# Designing a minibinder for a Trypanozoon PIN domain-containing protein

Target, a PIN domain-containing protein from Trypanozoon: MLNITRLRNLPEDLFEVDRRQKNGSNQSGKGWPQHKELIFDFTSLVRAYNQNKFEHLTDTFNNNRILISELVLHQLDEKNKVVRSTDAANAQEDDFHPVRLRDLINFLVTNMTESWLEFQRKGTQEDKQFTQLRCLNENVETPLRLISYALYKKRQGKDVLLVTSDSGLKCEAGLNSIDSQSIENIG

Starting binder: MRFDDFMSLAERLLRRRRRIDDEDDRTDVNYDLLMLFLDFLDRFDSDDDREERRRFFDRLRRFRRR

This is the structural model for those sequences.
Amino acid sequence: MLNITRLRNLPEDLFEVDRRQKNGSNQSGKGWPQHKELIFDFTSLVRAYNQNKFEHLTDTFNNNRILISELVLHQLDEKNKVVRSTDAANAQEDDFHPVRLRDLINFLVTNMTESWLEFQRKGTQEDKQFTQLRCLNENVETPLRLISYALYKKRQGKDVLLVTSDSGLKCEAGLNSIDSQSIENIG
Amino acid sequence: MRFDDFMSLAERLLRRRRRIDDEDDRTDVNYDLLMLFLDFLDRFDSDDDREERRRFFDRLRRFRRR
Repeated sequence: MLNITRLRNLPEDLFEVDRRQKNGSNQSGKGWPQHKELIFDFTSLVRAYNQNKFEHLTDTFNNNRILISELVLHQLDEKNKVVRSTDAANAQEDDFHPVRLRDLINFLVTNMTESWLEFQRKGTQEDKQFTQLRCLNENVETPLRLISYALYKKRQGKDVLLVTSDSGLKCEAGLNSIDSQSIENIG
Repeated sequence: MRFDDFMSLAERLLRRRRRIDDEDDRTDVNYDLLMLFLDFLDRFDSDDDREERRRFFDRLRRFRRR
């Protein structure tokens, strides 16, 4: 357990009130999740950063935690190196522009000791049954690894939300009772 | 790798990052720092390591403010 030097922002009694008024959260009247463990696929992580959504997601009121999977961190490194070698030719890819990817990596490093940011440890924190059943060790780049991470966190009693716009991944999450939402529908 | 080795390497990477002007080279150091951080967490992840984690985090935060 890491008791980070950042002051503990204890959720007020609002946790229970907000849950009792499901769907009708009184905050923005709209879609900021609250008190969730947020797992992002690569594209959604990049978009959340570029749209400045982390400031709102992690404030003391919404109090979400951002979980960076091993898969997505690997994808970020790979994509950054690819776009770096093809610089100006990729200017039309707004989300993956080299400056934005470098800024995201710097953001993660700058905040890596904060209590609201957590990284999946290499080769751990996965649901063993799901990983074996779906042969995820034989395909280490499969997005299904995000579901294995989500199941691990859910087994720890965490309230997990998978942030993705990939309909196949949303379907797989639903089959495993993992809530999911598109980043465009958050905030 | 021992605790003091992690502290020393983190300091060296942070000082190196400060001297780098090239954004791509700086990003490479940032990624190395992140990997070192994760290796540290894997190594010092028990309740008995609480003080070491606090010291390592404090060191990283001190350089961040600079």

Every structure and binding effect described here is a computer prediction, not a measurement.

## Step 1: R55E/L60F

What do R55E/L60F, both in binder helix 3, do to the starting design?

Prediction: Binding is essentially unchanged, so the start remains the running best. Neither R nor E at position 55 holds a steady target contact. Binder L60 lies against target M112 and T113, whereas the bulkier F60 keeps only M112, and the pose shifts.

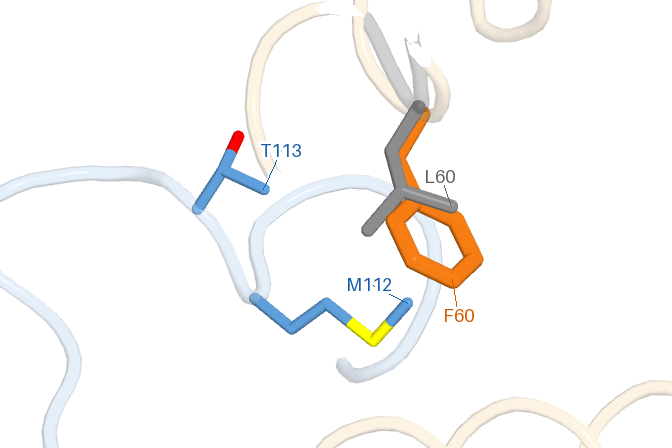
L60F beside target M112 and T113, with the old side chain gray, the new one orange and target residues blue. Here and below, any dashes link polar atoms that lie close in one sampled model; the description keeps to bonds found in a majority of the models.

## Step 2: D45Q

How does the binder fare with D45Q, in the loop after helix 2?

Prediction: It outperforms the start in silico and becomes the running best. Neutral Q45 gives up the salt bridge from D45 to target R121, with no lasting contact in its place. Elsewhere, binder T27 gains a hydrogen bond to target N106, binder L33 moves from target V109 to M112, and binder L34 picks up V109. This rearrangement may outweigh the lost bridge.

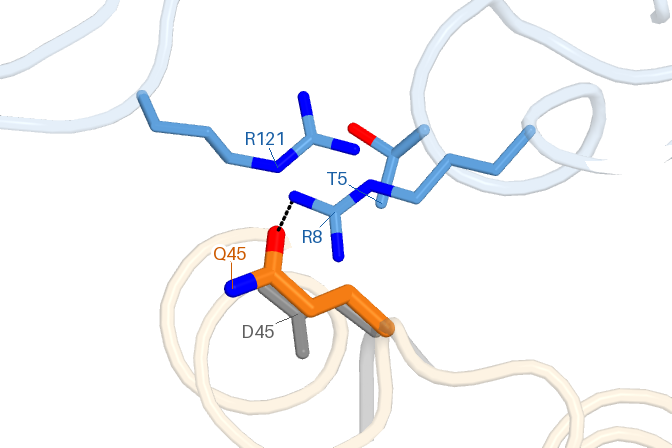
D45Q with target T5, R8 and R121.

## Step 3: F37Q

What follows from F37Q in binder helix 2?

Prediction: Binding is greatly reduced, and F37 stays. Its ring rests on target M112 and T113, while polar Q37 reaches only M112. The pose moves, binder L33 and L60 lose target M112, and binder M35 loses target L73. The ring probably supports a larger hydrophobic cluster.

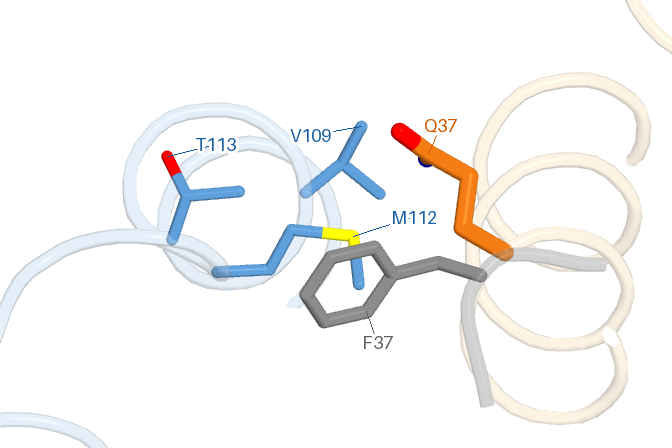
F37Q with target V109, M112 and T113.

## Step 4: N30A/L38I

What is the effect of N30A/L38I in binder helix 2?

Prediction: The pair is helpful, and both replacements join D45Q in the running best. Small, helix-friendly A30 still touches target V109 but lacks the hydrogen bond from N30 to target N106, which gains binder R17 as a partner. I38, like L38, sits against target F119. Binder Y31 adds target I105, and binder F37 adds F119. Improved packing may explain the gain, though neither replacement can be credited alone.

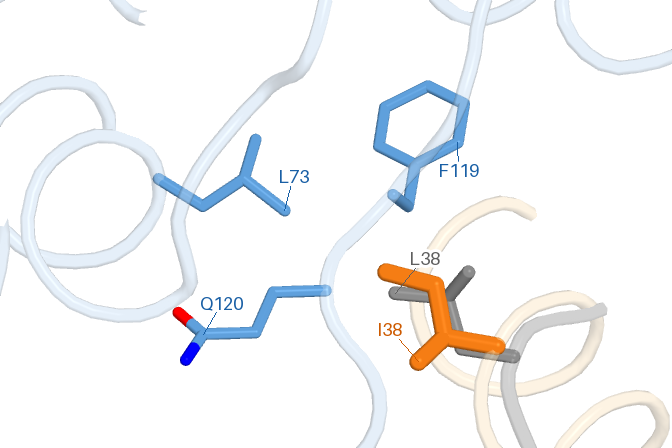
L38I with target L73, F119 and Q120.

## Step 5: I38V/L41Q

How does binder helix 2 respond to I38V/L41Q?

Prediction: The variant underperforms by a wide margin in silico and is dropped. The shorter V38 still meets target F119. Binder L41 lay along target R121; Q41 instead touches F119 and hydrogen-bonds to its backbone. Binder D42 gains a salt bridge to R121, but binder R17 and T27 lose their hydrogen bonds to target N106, and binder A30 leaves target V109. Those distant losses may outweigh the gains.

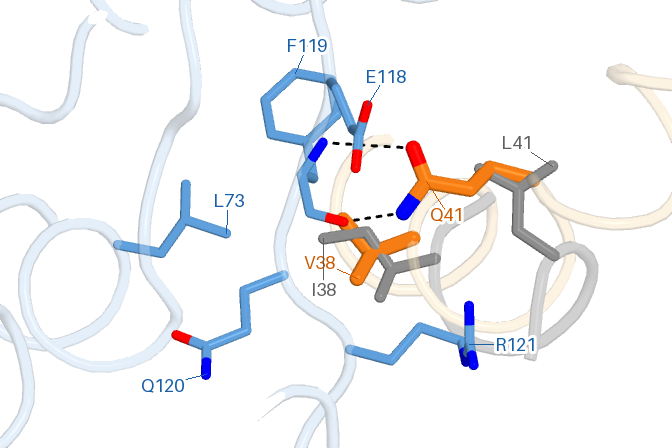
I38V/L41Q with target L73, E118, F119, Q120 and R121.

## Step 6: L34I

What happens with L34I, midway along binder helix 2?

Prediction: The replacement is harmless, but the running best keeps L34. Leucine nestles among target L73, V109, M112 and F119, and isoleucine exchanges M112 for L108. Binder L33 moves from target M112 to V109, and binder Y31 loses target I105. This hydrophobic patch seems to accept either isomer.

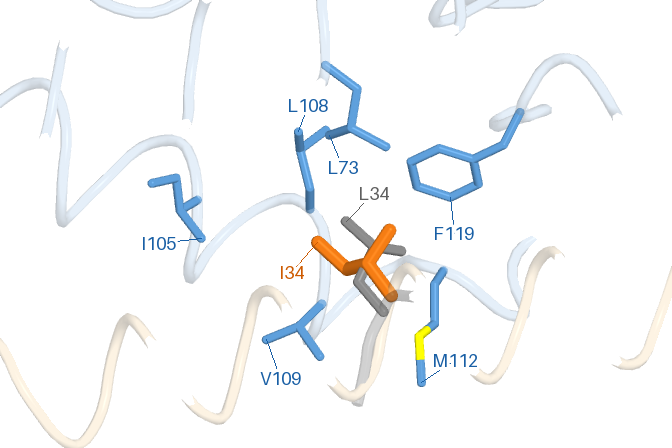
L34I with target L73, I105, L108, V109, M112 and F119.

## Step 7: D28Y

What does D28Y do in binder helix 2?

Prediction: The design binds far worse, so D28 remains. The aspartate forms a salt bridge with target R84, although it also lies near the like-charged target D77. Tyrosine leans against R84 but has no charge to pair with it. The attraction apparently matters more than the nearby repulsion.

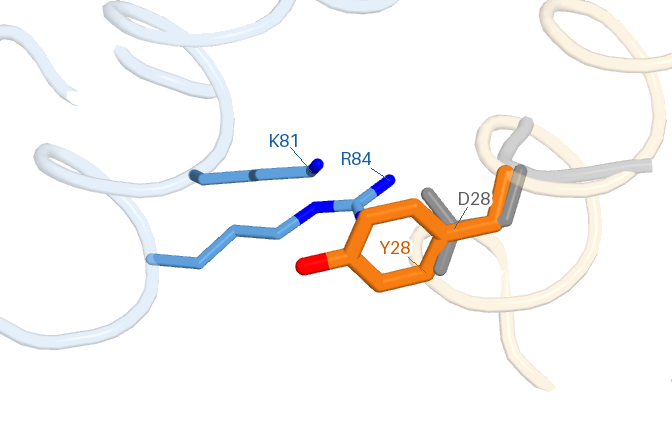
D28Y with target K81 and R84.

## Step 8: F57K

How does F57K in binder helix 3 turn out?

Prediction: Binding stays about level, and the running best stands. K57 touches target T113 as F57 did, perhaps through the hydrocarbon part of its side chain. Binder F37 loses target F119 at little apparent cost. Position 57 does not seem to need a ring.

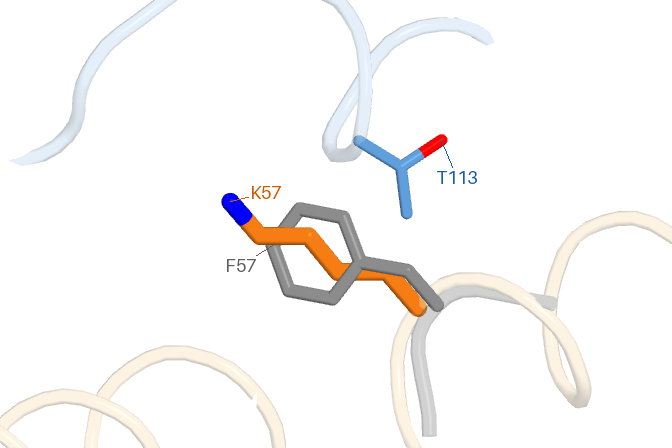
F57K with target T113.

## Step 9: T27A/F37Q

What comes of T27A/F37Q in binder helix 2?

Prediction: The pair is very harmful and is discarded. Binder T27 touches target R102 and I105 and hydrogen-bonds to N106, whereas A27 retains only R102. Q37 keeps target M112 but loses T113 and F119. Because F37Q alone was very harmful in step 3, it could account for this result, leaving the cost of T27A unknown.

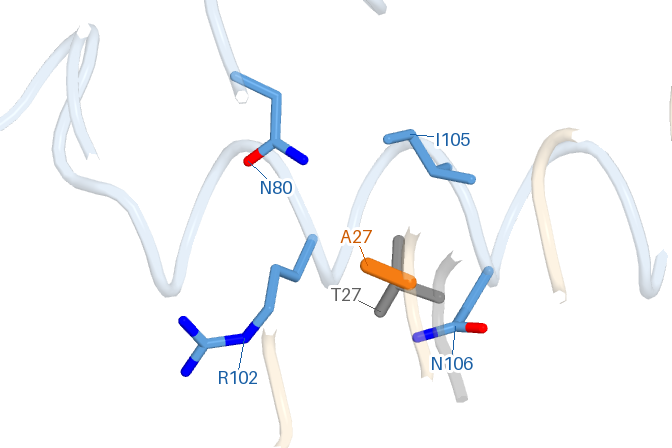
T27A with target N80, R102, I105 and N106.

## Step 10: F37Y

And what of F37Y, at the same helix 2 position?

Prediction: It performs on a par with the running best, which keeps F37. Y37 preserves the packing against target M112, T113 and F119 and adds a hydrogen bond to the M112 backbone. Binder L60 and R61 lose packing against T113, while binder R64 gains a hydrogen bond to it. Compared with F37Q, this suggests that the ring is what counts.

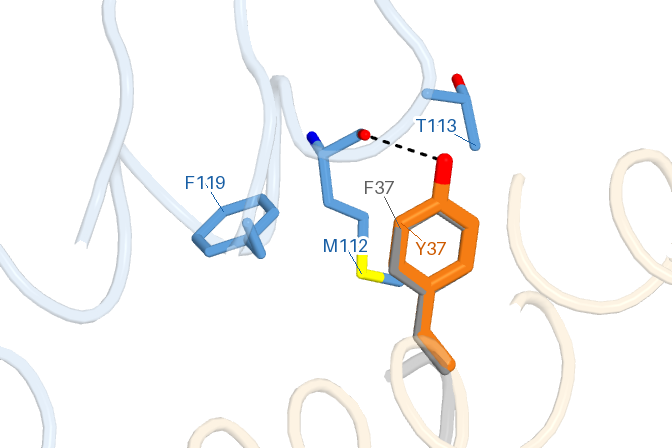
F37Y with target M112, T113 and F119.

## Step 11: D28E

How does D28E in binder helix 2 compare with the running best?

Prediction: It underperforms in silico and is not kept. Glutamate carries the same charge, yet it loses the salt bridge to target R84 and only grazes K81. Binder A30 also loses target V109. Together with D28Y, this suggests that the site needs both the charge and the short reach of aspartate.

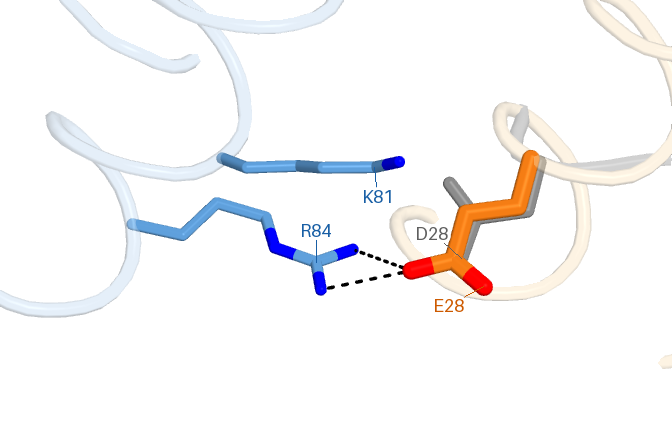
D28E with target K81 and R84.

## Step 12: R64Y

What does R64Y do near the end of binder helix 3?

Prediction: It is harmless but brings no gain, so R64 stays. Arginine touches target T110, hydrogen-bonds to its backbone and forms a salt bridge with E114. Tyrosine gives up those polar links and lies against target V109 and T110. The ring's packing may compensate.

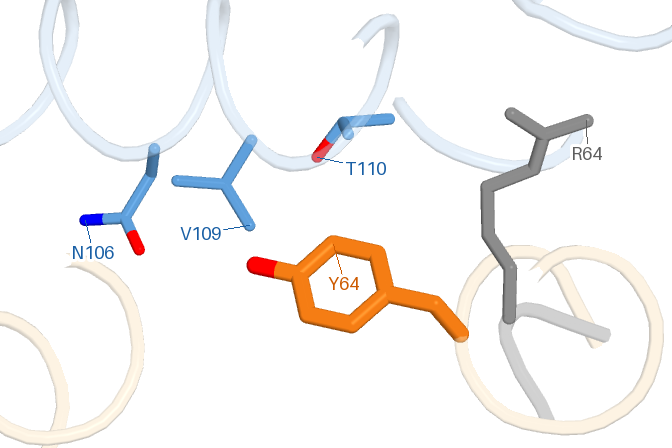
R64Y with target N106, V109 and T110, the old binder superimposed on the new pose.

## Step 13: R61N

What is the result of R61N in binder helix 3?

Prediction: Binding is about the same, and the running best is retained. Binder R61 rests on target T113 and hydrogen-bonds to both its side chain and backbone. The shorter N61 keeps just a hydrogen bond to T113, which appears to be enough.

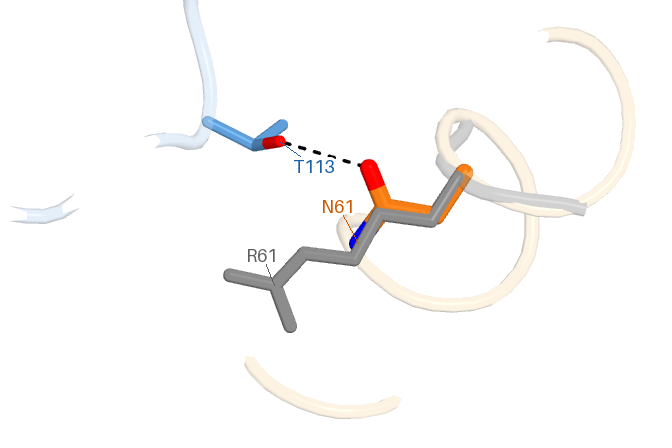
R61N with target T113.

## Step 14: L60Y

Where does L60Y in binder helix 3 leave the design?

Prediction: Binding is reduced, so L60 is kept. Y60 still meets target M112 and T113 and adds a hydrogen bond to the V109 backbone. However, the pose shifts, binder Y31 loses target I105, and binder R64 loses its salt bridge to target E114. Phenylalanine was tolerated in step 1, alongside R55E, so the hydroxyl may be more to blame than the ring.

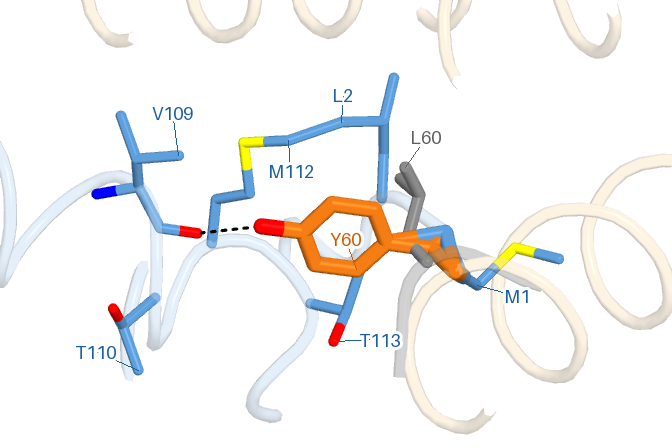
L60Y with target M1, L2, V109, T110, M112 and T113, the old binder superimposed on the new pose.

## Step 15: L33V/R61F

How do L33V/R61F, in binder helices 2 and 3, affect the design?

Prediction: It binds much worse, and neither replacement is carried forward. Binder L33 sits against target M112, which the shorter V33 only skims. F61 cannot make arginine's hydrogen bonds to target T113 and merely brushes T110. The pose changes, and binder L60 also loses T113. Either replacement, or both, could be responsible.

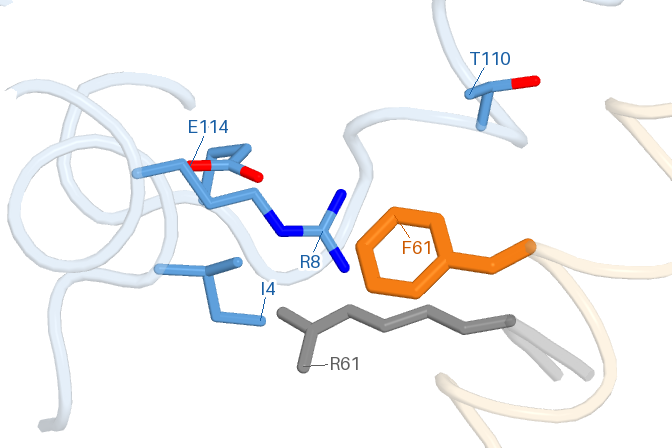
R61F with target I4, R8, T110 and E114, the old binder superimposed on the new pose.

## Step 16: R17V/Y31F

What happens with R17V/Y31F, in binder helices 1 and 2?

Prediction: Binding falls sharply, and the pair is set aside. V17 loses the hydrogen bond from R17 to target N106. F31 keeps target D77 and I105 and packs against L73, but lacks the hydroxyl with which Y31 bonds to the L73 backbone. The pose shifts, and binder T27 loses N106 too. The missing hydrogen bonds may have held the binder in position, though the replacements cannot be judged separately.

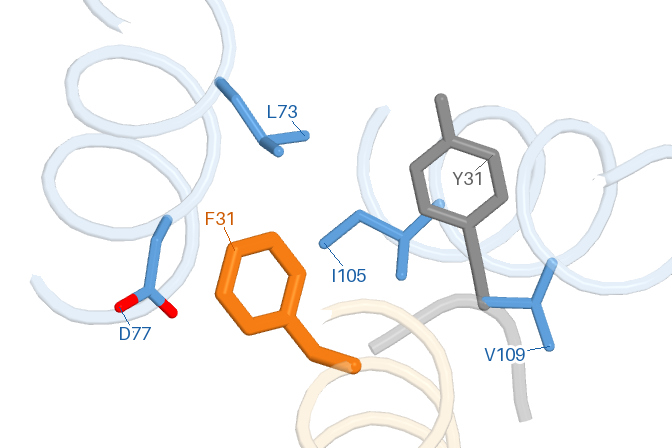
Y31F with target L73, D77, I105 and V109, the old binder superimposed on the new pose.

## Step 17: L34F/F37V

What do L34F/F37V do in binder helix 2?

Prediction: They are very harmful and are not adopted. Binder L34 and F37 together cover target L73, V109, M112, T113 and F119. The variant cannot be placed reliably on the target, so its contacts offer no explanation. Crowding at position 34 and a gap at 37 are both plausible.

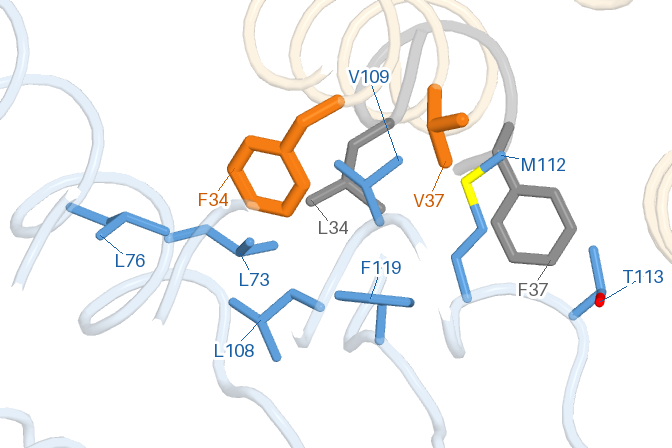
L34F/F37V with target L73, L76, L108, V109, M112, T113 and F119.

## Step 18: D24A/L41Q

How does the design fare with D24A/L41Q in binder helix 2?

Prediction: It underperforms in silico, leaving the running best in place. A24 still touches target R84 but loses the salt bridge from D24 to R102, and binder E23 also leaves R102. Q41 again trades target R121 for F119 and its backbone. Both designs containing L41Q do worse, which casts suspicion on it, but it is never tested alone.

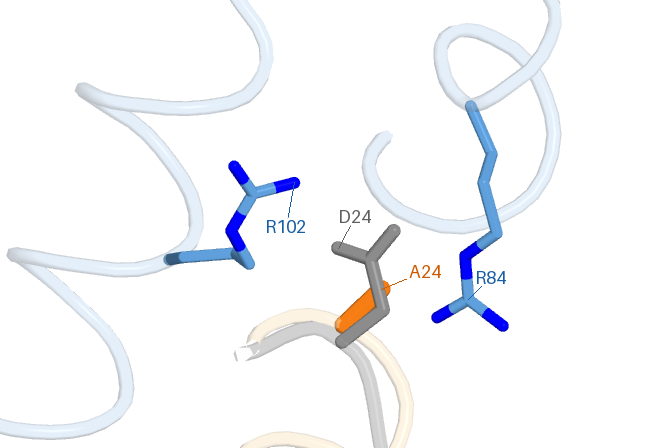
D24A with target R84 and R102.

## The best design

The best design, from step 4, carries N30A/L38I/D45Q. It is predicted to bind far better than the start, with a confidently modelled interface.

Its sequence: MRFDDFMSLAERLLRRRRRIDDEDDRTDVAYDLLMLFIDFLDRFQSDDDREERRRFFDRLRRFRRR

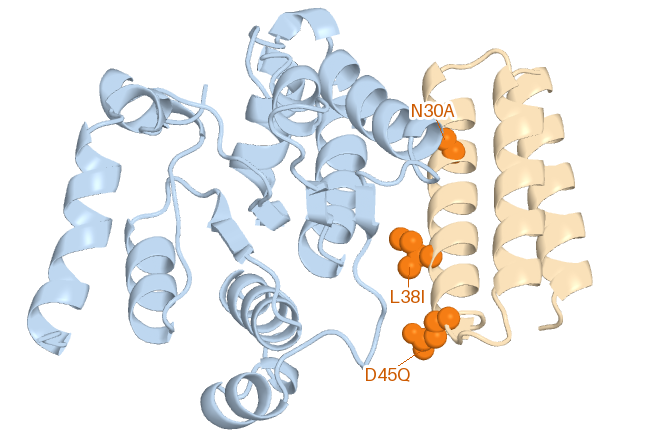
The whole complex, with the target pale blue, the binder pale orange and side chains that differ from the start as orange spheres.

## What this target wants from a binder

The predictions favor a hydrophobic face on binder helix 2 covering target L73, V109, M112 and F119. That means an aromatic F or Y at binder position 37 and L or I at 34, supported by L60 from helix 3. They also favor A30 with I38, tested as a pair, and Q over D at 45.

Beside this patch, they favor the short, acidic D28 facing target R84. Evidence from paired replacements more tentatively supports keeping binder L33 and L41, along with polar links from binder D24 to target R102, binder R17 and T27 to target N106, and binder Y31 to the target L73 backbone. Helix 3 is more forgiving, accepting K57, N61 or Y64 individually.

The predictions argue against Q at binder position 37, E or Y at 28, Y at 60, and the pairs I38V/L41Q, D24A/L41Q, L33V/R61F, R17V/Y31F and L34F/F37V. They give no reason to add a hydrogen bond at the expense of the packing and polar links already in place.